The target was a ribonuclease P protein component from unclassified Gammaproteobacteria, or possibly one domain of it: MSLRRAGPRDASACPSSGVPGRRKRFAKQSRLDHPLEFKRVFRSSHRSVDRLFVAVARVNDKEQARLGLAISKKWVKKAVVRNRLKRQIRESFRKHQTQLAGLDIVVMTNRAPGQPSNKQISESLQNHWLTLLKKCEQSSSQ

The starting binder was a nanobody of 113 residues: QVQLQESGGGLVQAGGSLRLSCAASGNIFALNSMGWYRQAPGKEREFVAAILGDDLTLYADSVKGRFTISRDNAKNTVYLQMNSLKPEDTAVYYCASRFRRYWGQGTQVTVSS

Predicted structure:
Amino acid sequence: MSLRRAGPRDASACPSSGVPGRRKRFAKQSRLDHPLEFKRVFRSSHRSVDRLFVAVARVNDKEQARLGLAISKKWVKKAVVRNRLKRQIRESFRKHQTQLAGLDIVVMTNRAPGQPSNKQISESLQNHWLTLLKKCEQSSSQ
Amino acid sequence: QVQLQESGGGLVQAGGSLRLSCAASGNIFALNSMGWYRQAPGKEREFVAAILGDDLTLYADSVKGRFTISRDNAKNTVYLQMNSLKPEDTAVYYCASRFRRYWGQGTQVTVSS
Repeated sequence: MSLRRAGPRDASACPSSGVPGRRKRFAKQSRLDHPLEFKRVFRSSHRSVDRLFVAVARVNDKEQARLGLAISKKWVKKAVVRNRLKRQIRESFRKHQTQLAGLDIVVMTNRAPGQPSNKQISESLQNHWLTLLKKCEQSSSQ
Repeated sequence: QVQLQESGGGLVQAGGSLRLSCAASGNIFALNSMGWYRQAPGKEREFVAAILGDDLTLYADSVKGRFTISRDNAKNTVYLQMNSLKPEDTAVYYCASRFRRYWGQGTQVTVSS
């Protein structure tokens, strides 16, 4: 799987539709932005796969969790759907960020995710976070 | 830096119980989750149990239902209650900080048949 950037993750110029105000932004230090960082995660990572997402994680050398998103136009054609998925992933990550501290995580869509409900997305991501934590904690090597 | 000190190991008959303790000090990030690992002679060190920041617990399948991990945050101490012990539980048990960044010295648990 090749790394893909969906472009800069800068929300300062384009407010989200319909919900102005004091939104918590996805912090810059919590993002995987550089191609080398993505490549490192893919090279040495633990995986969690379900119908909706493929999530991979690697233990990092930092005191915080970091998230990268690779939501492919190939599998999710409509921009509004991709943006909804990205928002849901970021919200779930932020909610669990303390538990995920020390992990670099990349989340991708699986093929043909359909039209999942918000509940299905939330439950899938929670299971992915737990699975990745288990695998990273259960590893016998660093 | 983190310091970890295990205690509570020993010799016990099959079916018996032991409670291991791990007193921890140091970096709060490294103490955000803690775990127990074990190594039997001639085998690789393997995961036993972990407790995460919100007291969510994880167990290896081989110990689920018999072992319980808990902690006392006021004492910076993690416990492993081991019930219904079997000879195959014989190993050196190690306490480890988050993602095994730091290890304790180990405590021997021996289960006789």

The site combined two helical stretches of the target, T98–Q99 and the residues from L130 to Q138, with strand residues V59 and L103 and the loops around E63, A101 and S139. Both chains are numbered sequentially, without an antibody numbering scheme. All structures and changes in binding described here were computational predictions, and none was checked by experiment. Each step made one mutation in the running best, which at first was the starting nanobody.

## Step 1: L58Y

The first mutation was L to Y at position 58 in the binder's CDR2, where leucine rested against target K134. The variant ranked lower than the starting design. It could not be placed reliably on the target, so a poor fit of the larger ring was only a possible explanation.

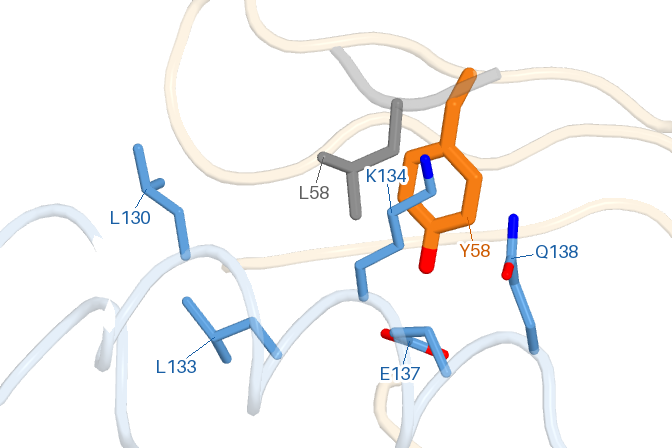
L58Y is shown with the old side chain in gray, the new one in orange, and target L130, L133, K134, E137 and Q138 in blue. Each close-up shows one of several predicted models, with close polar atoms joined by dashes; some don't hold up in repeat predictions, and the text doesn't count them.

## Step 2: F29K

In CDR1, F to K at position 29 replaced a ring that lay against target E63 and A101. This was predicted to weaken binding. Lysine found no lasting partner, and although binder R98 gained a salt bridge to target E137, binder S33 and Y37 each lost a hydrogen bond to that residue. The ring probably supplied packing that a flexible, charged chain could not.

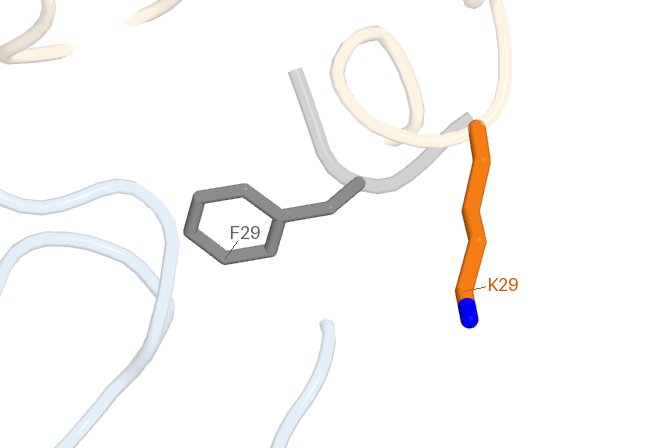
F29K is shown with the old binder laid onto the new pose.

## Step 3: N32R

Binder N32, also in CDR1, formed a hydrogen bond to the backbone of target T98. With N to R at position 32, the nanobody was predicted to bind more weakly. No dependable structure emerged, but a long, charged side chain may have been a poor match for this spot.

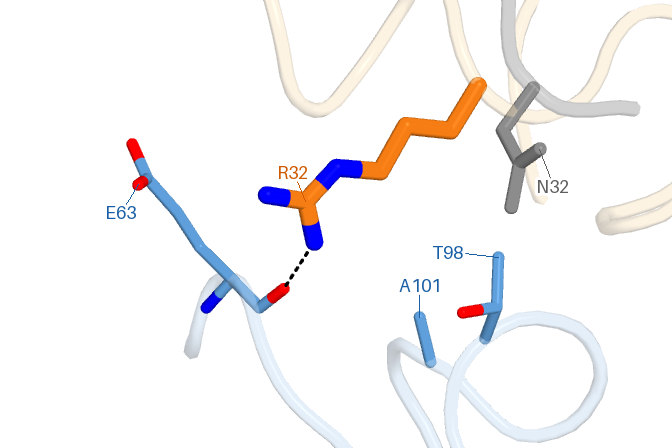
N32R is shown with target E63, T98 and A101.

## Step 4: F99D

The mutation F to D at position 99 changed a CDR3 residue nestled among target V59, G102, L103, C136 and E137. It was predicted to be severely damaging. The binding mode was uncertain, but the chemistry suggested a cause: aspartate removed a ring from a largely hydrophobic patch and brought a negative charge near target E137.

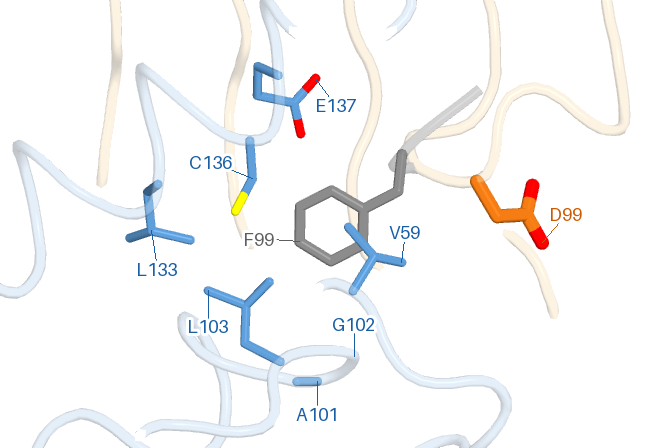
F99D is shown with target residues including V59, L103, C136 and E137.

## Step 5: S33R

Next came S to R at position 33 in CDR1, where serine was hydrogen-bonded to target E137. The design ranked lower than the running best. Arginine instead bonded to the backbone of target Q99 and A101 and leaned on A101, while binder N32 lost its bond to target T98. The new contacts apparently did not repay those given up.

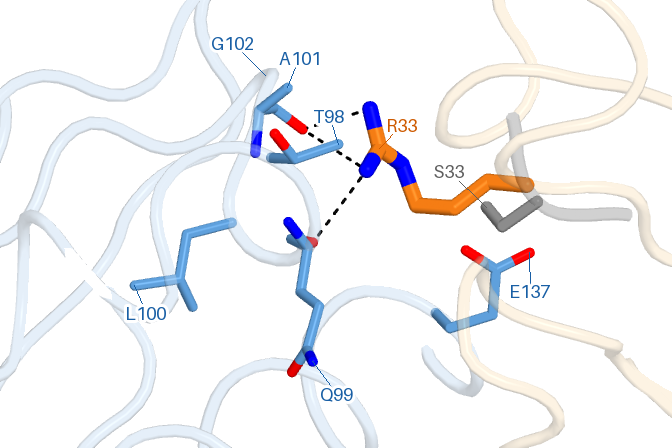
S33R is shown with target residues including T98, Q99, A101 and E137.

## Step 6: R100S

In CDR3, R100 formed a salt bridge with target E137, lay against E137 and S139, and hydrogen-bonded to the backbone of C136, E137 and S139. Changing R to S at position 100 was predicted to diminish binding. The new contacts could not be assigned, though serine presumably lacked the reach and charge to maintain that network.

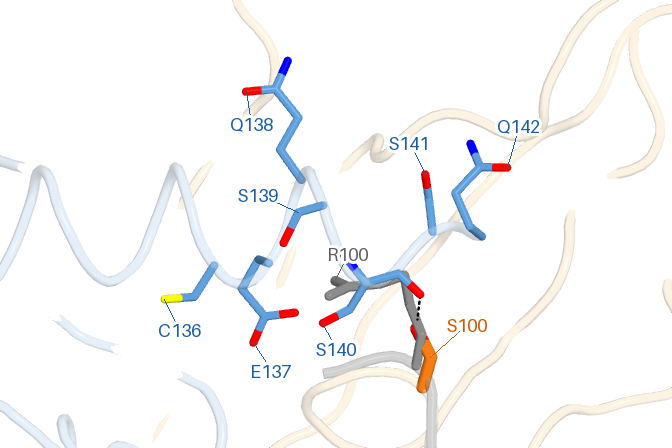
R100S is shown with target residues C136 through Q142.

## Step 7: F99K

The mutation F to K at position 99 again replaced the ring that contacted target V59, G102, L103, C136 and E137. Weaker binding was predicted. The nanobody shifted, leaving lysine only grazing target D61, K62 and E63. Binder F47 gained contact with target E137, but binder F29, N32 and S33 each lost an interaction. Like aspartate, lysine seemed unable to stand in for the ring on the hydrophobic patch.

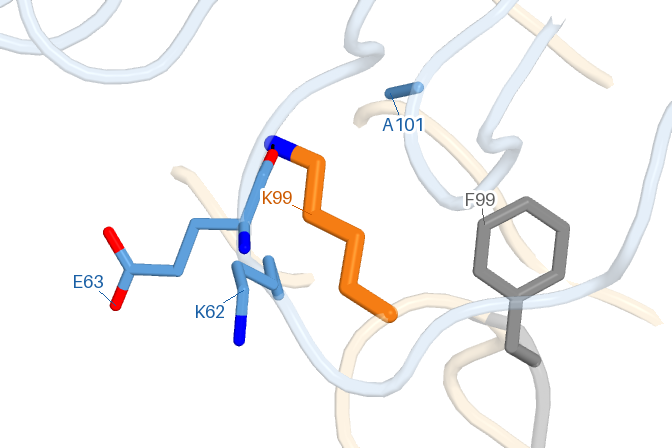
F99K is shown with target K62, E63 and A101, with the old binder laid onto the new pose.

## Step 8: R101F

Binder R101 in CDR3 made a hydrogen bond to the backbone of target N60. After R to F at position 101, the variant ranked lower, leaving the starting design as the running best. Its placement was unresolved, but phenylalanine's side chain could not donate a hydrogen bond, which may have mattered.

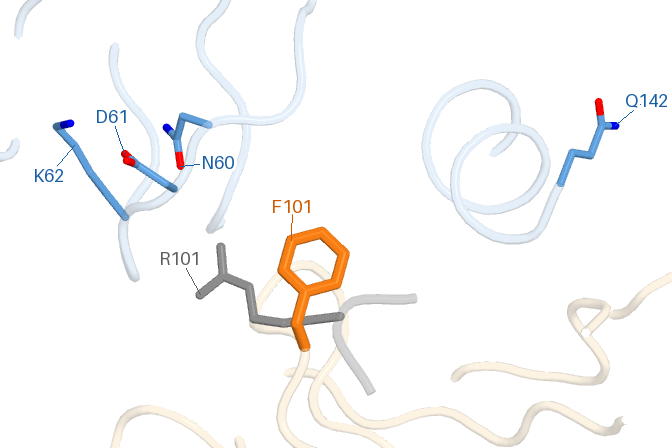
R101F is shown with target N60, D61, K62 and Q142.

## Step 9: L52H

In CDR2, L to H at position 52 replaced a leucine that only brushed target L133 and E137. The mutation was predicted to strengthen binding greatly, and it was carried forward in the new running best.

Histidine fitted against target Q99, L133 and E137 and formed a hydrogen bond to E137. The pose shifted, bringing binder F47 and A50 against E137 too, and binder N32 traded its hydrogen bond to target T98 for packing. The bonds from binder S33 to target E137 and from binder R98 to the backbone of target A101 were lost. Histidine probably suited this mixed surface because it offered both a flat face for packing and a polar nitrogen for the glutamate.

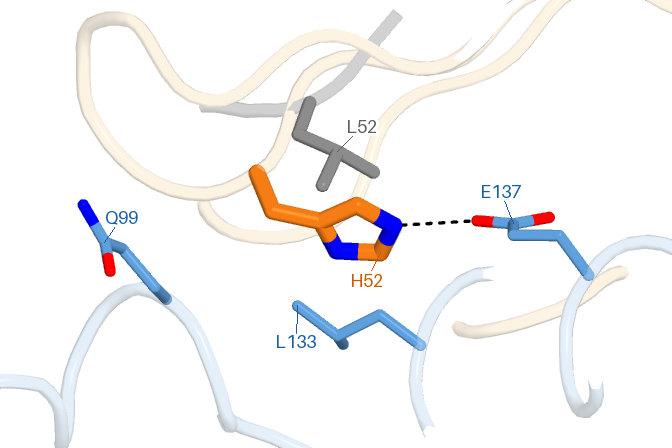
L52H is shown with target Q99, L133 and E137.

## Step 10: L58Y with H52

The mutation L to Y at position 58 was repeated in the new running best, where leucine touched target L133 as well as K134. This time the variant ranked far lower, again without a trustworthy pose. Leucine may have fitted more snugly after the shift, leaving even less room for tyrosine.

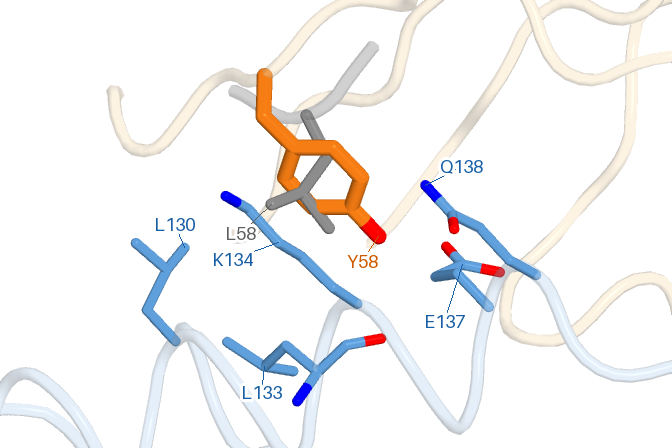
L58Y is shown with target L130, L133, K134, E137 and Q138.

## Step 11: N32Y

Binder N32 now rested on target T98 without a hydrogen bond. With N to Y at position 32, the nanobody was predicted to bind more tightly, and the design carrying Y32 and H52 became the running best. Tyrosine covered both target T98 and A101, while binder F29 gained contact with target Q64. The broad ring likely extended the packing. Arginine's earlier result suggested that size alone was not enough, although it had been tested before H52 was present.

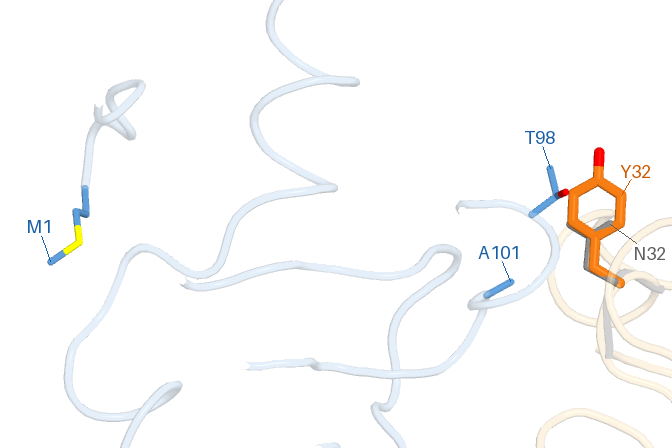
N32Y is shown with target M1, T98 and A101.

## Step 12: R100N

The mutation R to N at position 100 removed the arginine that still lay on target E137 and bonded to the backbone of C136, E137 and S139. It was predicted to be damaging. Asparagine touched target S140 and bonded to its backbone, and binder Y37 gained contact with target S141. These interactions seemed a poor substitute for arginine's hold on the end of the helix.

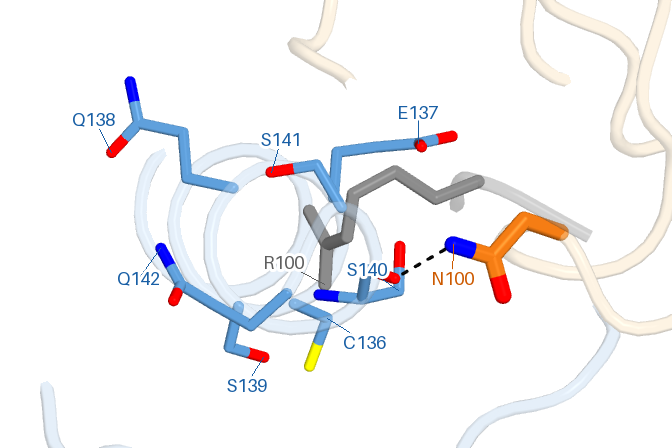
R100N is shown with target residues C136 through Q142.

## Step 13: A50V

In CDR2, A to V at position 50 enlarged a residue that sat against target E137. The variant ranked far lower than the running best. There was no reliable structure to inspect, but valine's branched side chain may have crowded the glutamate where binder Y37 and H52 held it.

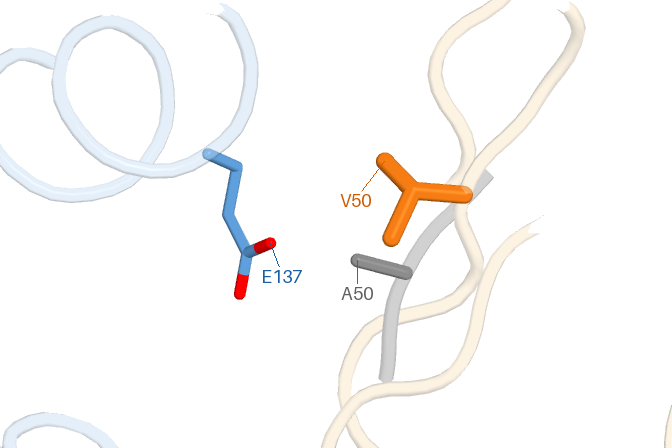
A50V is shown with target E137.

## Step 14: F99M

By now binder F99 contacted target L133 along with V59, G102, L103, C136 and E137. Changing F to M at position 99 was predicted to diminish binding sharply. Methionine kept the other contacts but lost G102 and L133, the pose shifted, and binder R101 gained a hydrogen bond to the backbone of target D61. The patch appeared to need the ring's breadth and rigidity as well as its hydrophobicity.

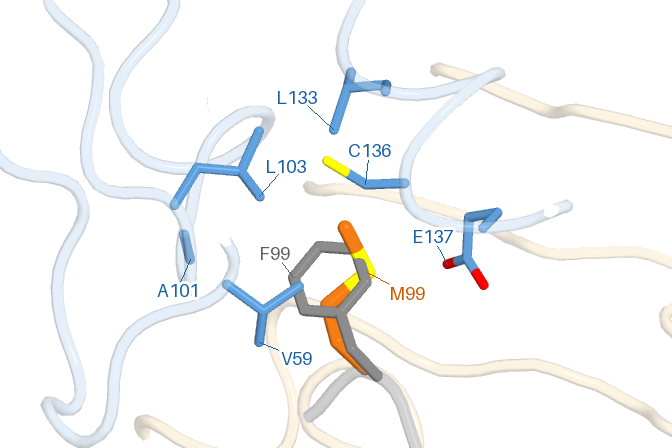
F99M is shown with target residues including V59, L103, L133 and C136, with the old binder laid onto the new pose.

## Step 15: D55P

Binder D55 in CDR2 was hydrogen-bonded to target Q99. With D to P at position 55, much weaker binding was predicted. Proline hardly reached Q99, and binder L56 moved from target L133 to L130. Binder F29 also lost target Q64, and binder Y32 lost target A101. Besides removing a hydrogen bond, proline's constrained backbone may have reshaped the loop and disturbed neighboring CDR1.

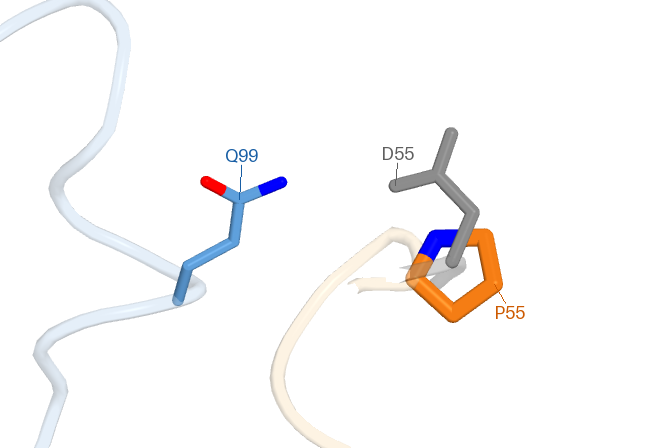
D55P is shown with target Q99.

## Step 16: H52N

The mutation H to N at position 52 replaced the ring that touched target Q99, L133 and E137 and bonded to E137. The design ranked far lower, and its position on the target was uncertain. Asparagine offered polarity without a ring, while the original leucine had offered bulk without polarity, suggesting that this position benefited from having both.

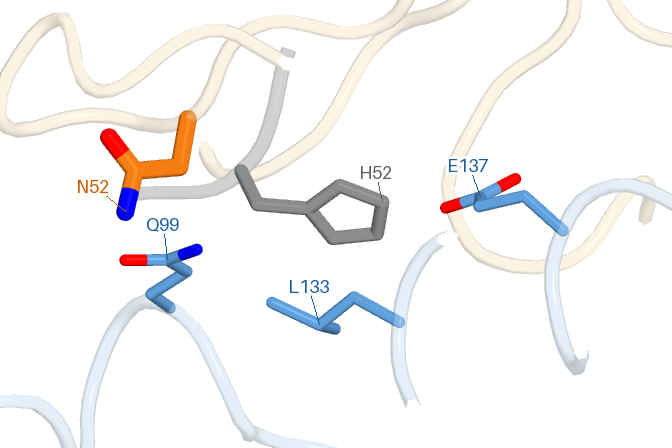
H52N is shown with target Q99, L133 and E137.

## Step 17: R100D

The mutation R to D at position 100 reversed the charge of the residue that lay on target E137 and bonded to the backbone of C136, E137 and S139. It was predicted to weaken binding greatly. No new contacts could be trusted, but aspartate could not donate those hydrogen bonds and was probably repelled by E137. That would fit a larger penalty than with neutral serine or asparagine.

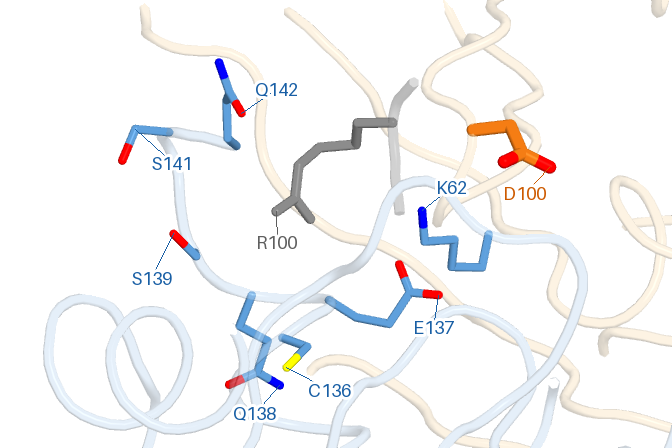
R100D is shown laid onto the earlier design's pose, with target residues including K62, C136, E137 and S139.

## The final design and what the target favored

The best design came from step 11 and combined L to H at position 52 with N to Y at position 32. It ranked far higher than the starting nanobody, and its interface was predicted with confidence.

Its sequence was: QVQLQESGGGLVQAGGSLRLSCAASGNIFALYSMGWYRQAPGKEREFVAAIHGDDLTLYADSVKGRFTISRDNAKNTVYLQMNSLKPEDTAVYYCASRFRRYWGQGTQVTVSS

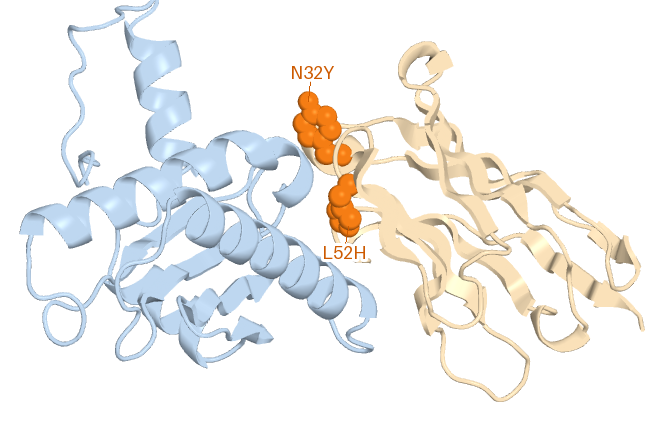
The final complex is shown with the target in pale blue, the binder in pale orange, and the side chains that differ from the start as orange spheres.

The predictions favored a binder that surrounded target E137. Binder Y37 and H52 hydrogen-bonded to it, F47 and A50 lay against it, and R100 held the backbone there and on either side. Among the residues tried, this region preferred a polar ring at binder position 52, a small side chain at 50 and a long, positive hydrogen-bond donor at 100.

Aromatic packing appeared to carry much of the rest, with binder F99 on the patch around target V59 and L103, binder Y32 over target T98 and A101, and binder F29 against target E63 and Q64. In CDR2, the predictions favored keeping leucine at 58 and the hydrogen-bonding aspartate at 55.

The changes to avoid in the binder were added bulk at 50 or 58, asparagine at 52, proline at 55, long positive side chains at 29, 32 or 33, and loss of arginine at 100 or 101, especially for an acid at 100. At 99, both charged residues and even methionine were predicted to bind more weakly than phenylalanine.